A nanobody against a WYL domain-containing protein

The target, a WYL domain-containing protein from Betaproteobacteria: MQVIKEAIKNKQTLMICYKGLPRIIEAHVYGANSAGQEFVRGYQIGGASCTDEVGWKLLDVRKIQAVTIIPDQHFAKPRQGYVRNDPAITTVYAQV

The starting nanobody: EVQLVESGGGLVQAGGSLRLSCVASGIIIGTQIDAWYRQPPGNERDWVATIYGGVTIGADSVKGRFTVSRDNAKNTLYLQMNSLEPEDTATYYCWDLKRKIWGQGTLVTVSS

A model of the two together, with the target as the first chain:
Amino acid sequence: MQVIKEAIKNKQTLMICYKGLPRIIEAHVYGANSAGQEFVRGYQIGGASCTDEVGWKLLDVRKIQAVTIIPDQHFAKPRQGYVRNDPAITTVYAQV
Amino acid sequence: EVQLVESGGGLVQAGGSLRLSCVASGIIIGTQIDAWYRQPPGNERDWVATIYGGVTIGADSVKGRFTVSRDNAKNTLYLQMNSLEPEDTATYYCWDLKRKIWGQGTLVTVSS
């Protein structure tokens, strides 16, 4: 998931297809839990989801079907509610 | 009331091309995420491709062969399908994410 690491490093907005639904995501953390399962903690600003459309999401990397960086779209600083040391992600590969 | 109308489907031989259109009747406000899905006979509806702000993303099975585009002045979403294969046979739907509405579908049949 090199694209996700790059987007986190540069605070670039992602367009993804997750479980068949398009989403626009500000990815903040990419890493793994204690069992080695990989996740992305991101703030959804657009698109669809099974829960609230806007807000914090924990995305299972295995269910991401496609991902691309949206050119020239950045977020300036972490979204409100961002928590470093996310208990769902115990091994961090990249974070904002 | 807003309706989505797909057109451009039909019978085409393998290796051929088709261009599908999806026209929205009425005023579409507030969404820039548009998508194509398809439902092969006897199967579930699958995601094909999405466009947002001029940026596109597509399923691996159609990458390099299908191109999604949008003409905002005509409120029209397009799907250009090239190098068609029999496995592309399906009813194709456009999707308005904000209103959560589907079009009625247009059937594409690809013969060998």

The site was a largely nonpolar patch of strands and adjoining loops. From the binder's CDR2, T50 lay against target P22, Y52 against M15, I24 and I70, V55 against M15 and P71, and I57 against M15, A66 and T68. Binder I33, in CDR1, met P22 and I24. In the framework, W47 rested on target C17 and A66, and Y37 hydrogen-bonded to the G20 backbone. From CDR3, L97 touched target G47 and A48, and K100 formed a salt bridge with E53.

All structures and changes in binding were computed, and none was checked by experiment. Numbering runs sequentially along each chain, without an antibody scheme. Each design was made from, and compared with, the best so far, called the reference.

1. The swaps I57F, G58P and L97R were expected to hurt greatly. No reliable complex emerged, so the new contacts were unknown. Phenylalanine may have crowded the space I57 filled beside target M15, A66 and T68, while proline restricted the backbone and arginine brought charge to a nonpolar contact.

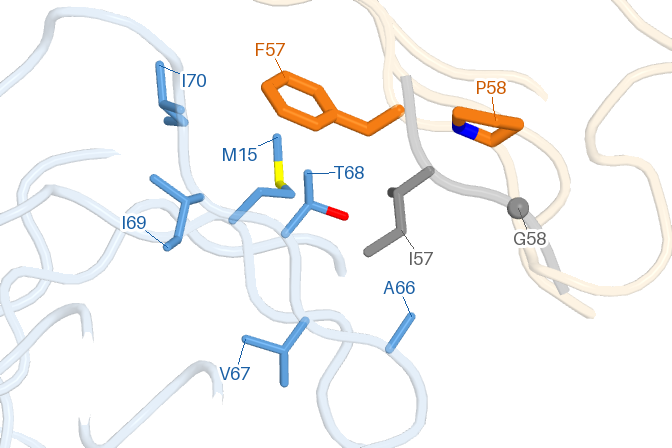
Binder I57F and G58P near target M15, A66 and T68, with old side chains gray, new ones orange and target residues blue. Here and below, any dashes link polar atoms that lie close in one sampled model; the text counts only contacts that most of the models share.

2. Y52G, I57V and L97K were also expected to hurt badly, and the binding mode was unresolved. Removing the ring at 52 and shortening 57 plausibly uncovered target M15, I24 and I70, though the lysine could have shared the blame.

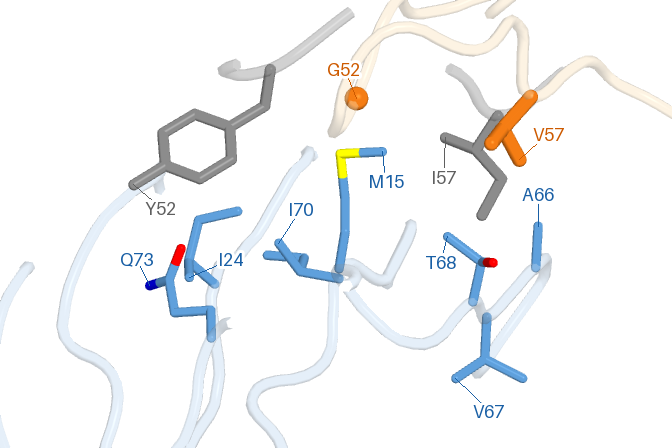
Binder I57V and Y52G, laid onto the earlier design's pose, near target M15, I24 and I70.

3. For Y52F, V55I and G58K, the expectation was severe harm. Y52 lost only its hydroxyl, V55 grew slightly beside target M15 and P71, and lysine replaced a glycine that grazed A66. With no dependable pose, the contacts offered no explanation.

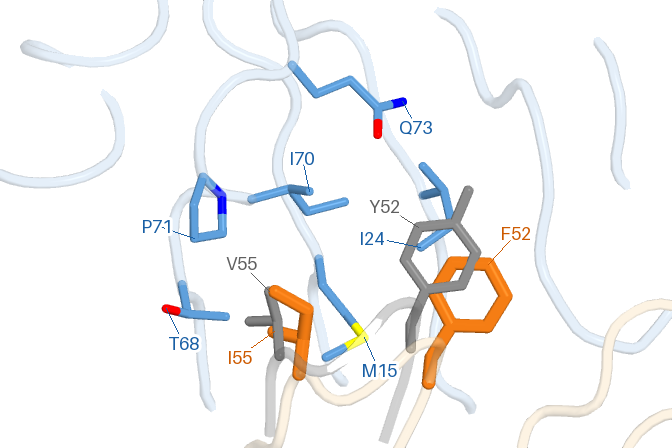
Binder V55I and Y52F near target M15, I24, I70 and P71.

4. T50K with T56A was expected to hurt considerably, and the binder could not be placed with confidence. T56 had only brushed target M15 and T68, whereas T50 sat against P22. A long, charged lysine in that compact contact seemed the likelier cause.

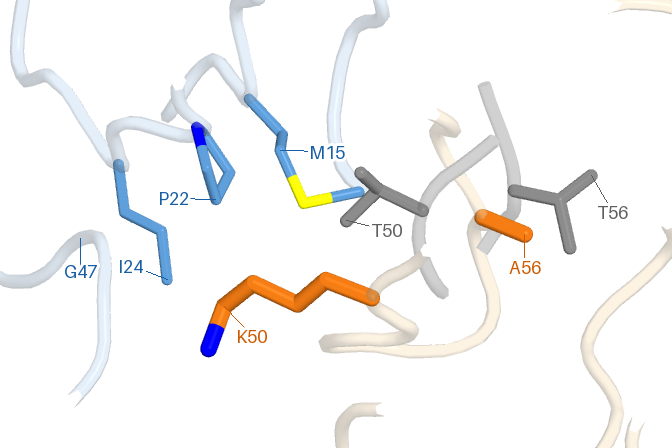
Binder T50K and T56A near target M15, P22 and I24.

5. G30K, G53R and V55T were expected to help, and this design became the reference. R53 hydrogen-bonded to target Q73, where glycine had made no lasting contact. T55, branched like valine and similar in size, stayed against M15 and P71, and position 30 remained free of the target. The added hydrogen bond was a plausible, though unisolated, source of the gain.

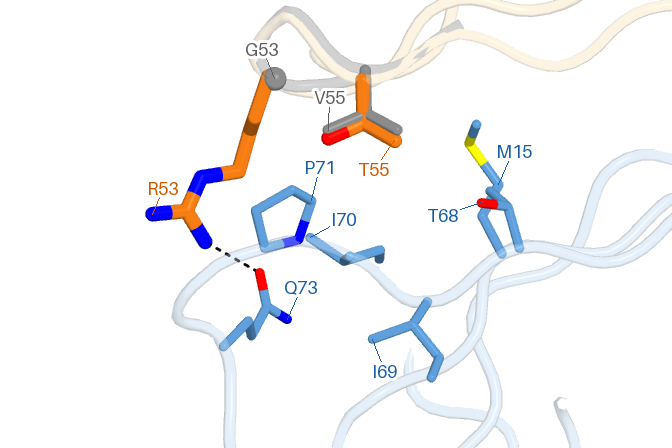
Binder V55T and G53R near target M15, P71 and Q73.

6. Great harm was expected from T55H, T56S and L97F. H55 kept target P71 but lost M15, and S56 gave up threonine's glancing contacts. F97 kept G47 and A48 but lost P22, which L97 reached in the reference. Binder I33 left P22 and I24, and T50 left P22, although W47 gained it. The bulkier rings may have unseated the binder.

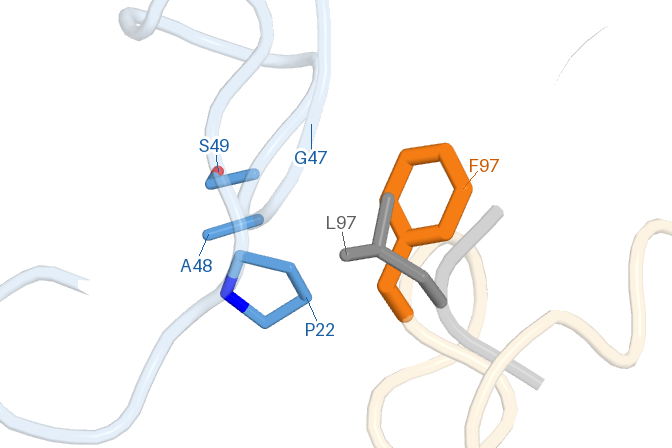
Binder L97F near target P22, G47 and A48.

7. L97Y and K100H together were expected to hurt. Y97 held target G47 and A48 and reached E53, but it too lost P22. Histidine, usually uncharged, replaced the salt bridge to E53 with a hydrogen bond. Binder W95 gained A48 while Y52 lost M15. Poorer fit and weaker charge pairing could both have mattered.

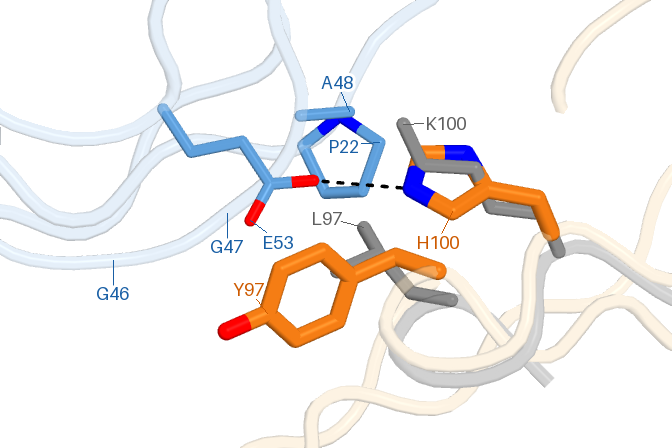
Binder L97Y and K100H near target P22, G47, A48 and E53.

8. The combination Y52F, T55N and I57W was expected to hurt heavily and gave no credible pose. In the reference, I57 fitted against target M15, A66, V67 and T68. Tryptophan may have been too large there, and asparagine too polar beside M15 and P71.

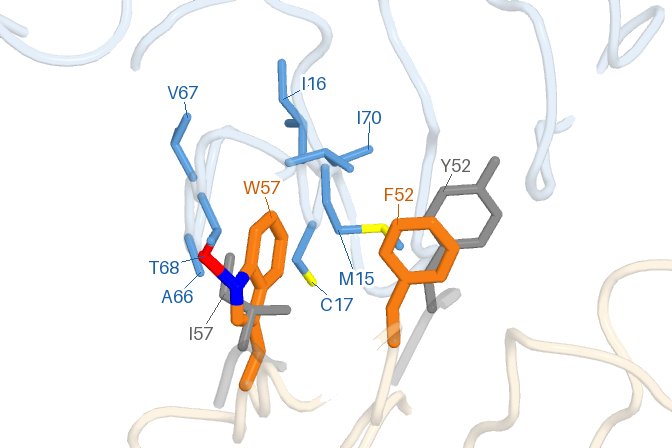
Binder I57W and Y52F near target M15, A66, V67 and T68.

9. Y52F, R53G and I57S were likewise expected to hurt greatly, leaving the complex uncertain. Glycine could not supply arginine's hydrogen bond to target Q73, and serine offered little nonpolar surface to M15. Y52F had recurred in poor designs, but never alone, so its own cost was unknown.

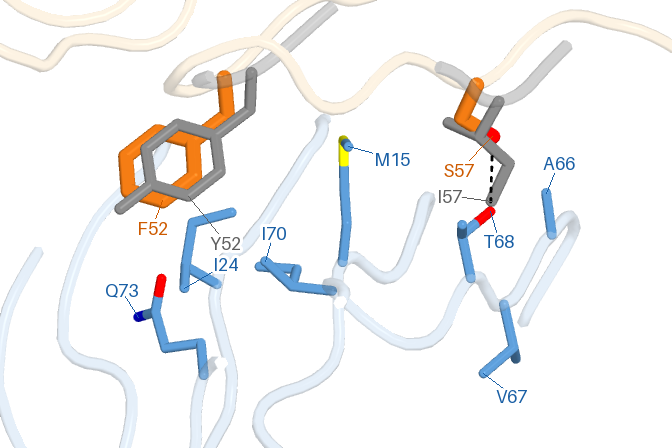
Binder Y52F and I57S near target M15, I24, A66 and T68.

10. With R53E, T55S and L97K, the expected harm was again large, and no pose could be trusted. Glutamate reversed the charge facing target Q73, and serine dropped a methyl group near M15 and P71. Lysine probably suited the uncharged P22, G47 and A48 poorly.

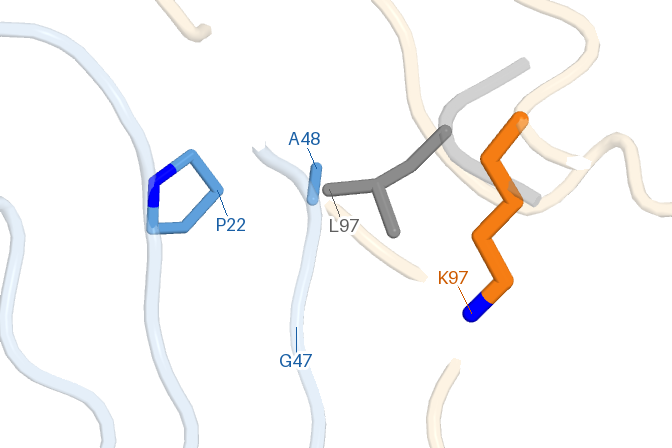
Binder L97K near target P22, G47 and A48.

11. R53A plus T55F was expected to hurt. Alanine lost the hydrogen bond to target Q73, and F55 touched P71 but no longer M15. Histidine at 55 had behaved similarly, suggesting that a ring could not settle where the small branched side chains had.

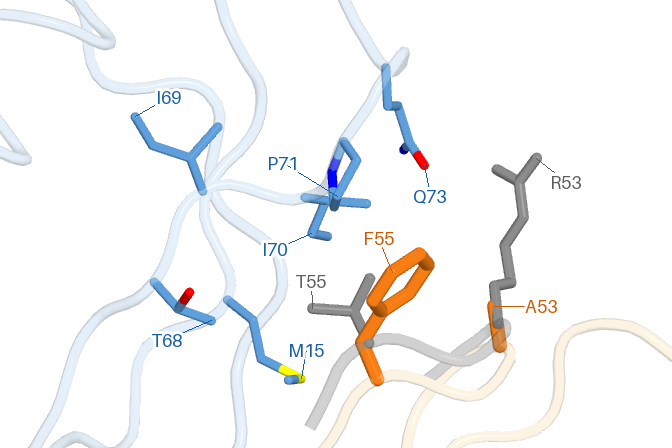
Binder T55F and R53A near target M15, P71 and Q73.

12. Y52L, T55I and K100V were expected to hurt severely. No convincing complex was obtained. Valine could not pair with target E53, leucine lacked the flat ring that had covered I24 and I70, and isoleucine added bulk beside P71. Any of these might have contributed.

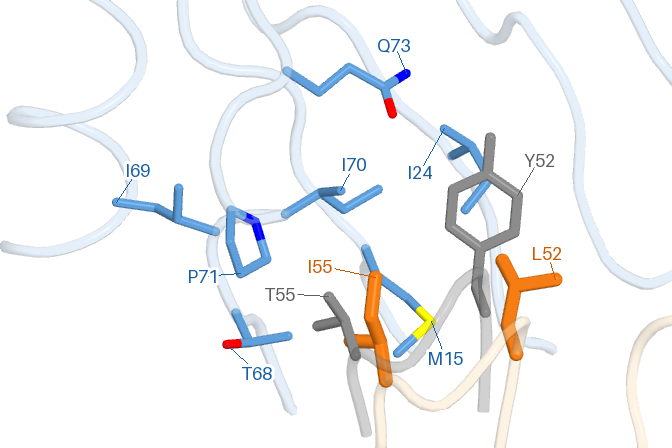
Binder T55I and Y52L near target M15, I24, I70 and P71.

13. A large setback was expected from Y52D and G58I, with the binder's position in doubt. Aspartate put a short, charged group where tyrosine had met target M15, I24 and I70, probably a costly place to shed water. The role of isoleucine near A66 was unclear.

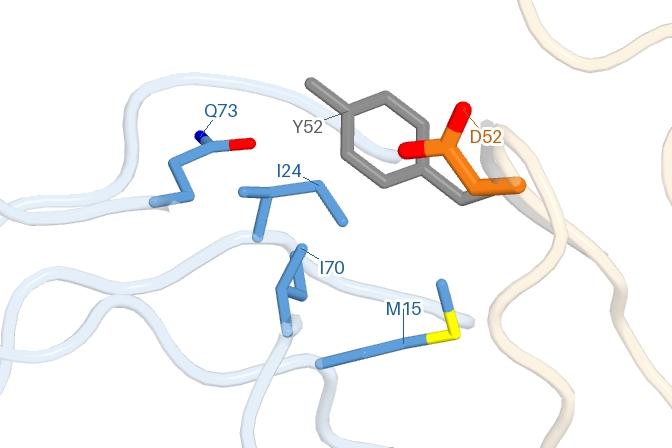
Binder Y52D near target M15, I24 and I70.

14. Y52W, L97S and R99Y were expected to hurt markedly, again without a reliable pose. Tryptophan enlarged the ring facing target I24 and I70, serine removed most of the nonpolar surface facing P22, G47 and A48, and R99 had had no stable partner. Their effects could not be separated.

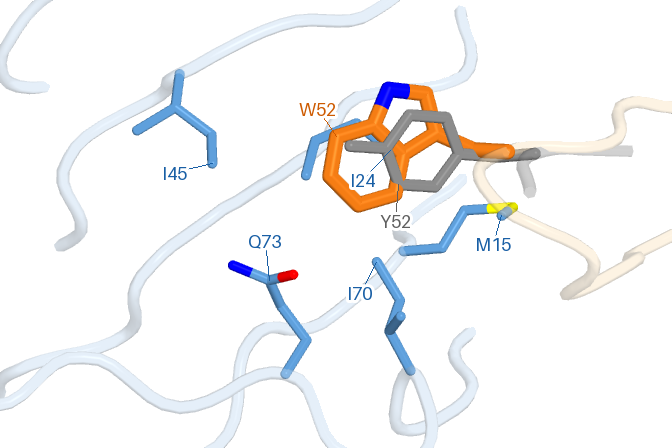
Binder Y52W near target M15, I24 and I70.

15. Y52W with L97V was expected to help, and it became the new reference. W52 kept target I24 and I70, left M15 and reached Q73, while binder R53 lost its hydrogen bond to Q73. V97 retained P22, G47 and A48, and binder W95 gained A48. A broader ring and a compact nonpolar group apparently fitted well together. The previous design's loss therefore more likely involved L97S or R99Y than tryptophan alone.

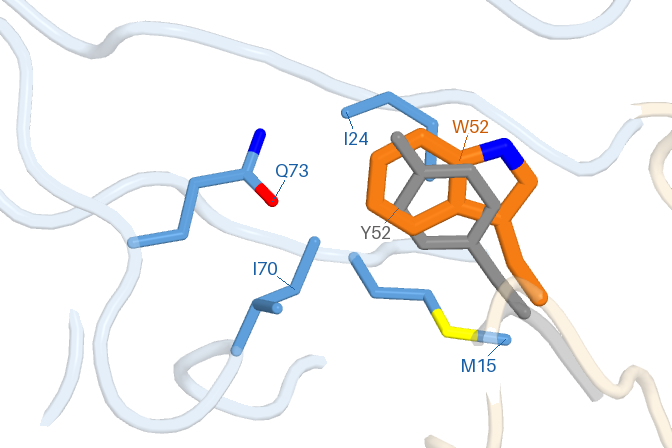
Binder Y52W near target M15, I24, I70 and Q73.

16. Q32D, G54R and G58Y were expected to help and were carried forward. Positions 32 and 54 had no persistent target contact before or after, and Y58 only grazed target A66, as glycine had. These contacts did not explain the gain. Replacing the glycines may have steadied CDR2.

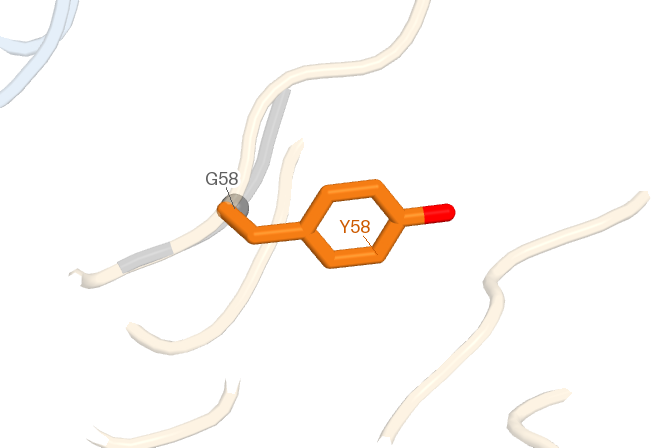
Binder G58Y, with no target residue close enough to be drawn.

The best design overall was that last one: EVQLVESGGGLVQAGGSLRLSCVASGIIIKTDIDAWYRQPPGNERDWVATIWRRTTIYADSVKGRFTVSRDNAKNTLYLQMNSLEPEDTATYYCWDVKRKIWGQGTLVTVSS

It carried G30K, Q32D, Y52W, G53R, G54R, V55T, G58Y and L97V, and was predicted to bind far better than the start, with moderate confidence in the modelled interface. Binder R53 again hydrogen-bonded to target Q73, T55 also reached I70, and W95 lay against L21, P22 and A48.

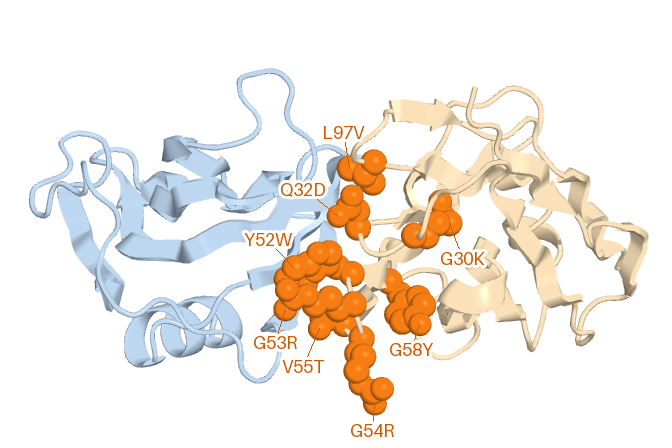
The final complex, target pale blue and binder pale orange, with side chains that differ from the start as orange spheres.

The predictions favored close nonpolar coverage of this target with a few polar anchors. In CDR2, that meant tryptophan or tyrosine at 52 over target I24 and I70, a small branched residue at 55 against M15 and P71, isoleucine at 57 along A66 to T68, and threonine at 50 on P22. In CDR3, it meant valine or leucine at 97 against P22, G47 and A48. Binder I33, W47 and W95, never varied, completed the packing. The anchors were binder Y37 to the target G20 backbone, R53 to Q73 and K100 to E53.

The predictions disfavored charge at binder positions 50, 52 and 97, rings at 55, 57 and 97, shrinking 52 or 57, and losing the salt bridge at 100. Since every design combined swaps, these preferences remained inferences.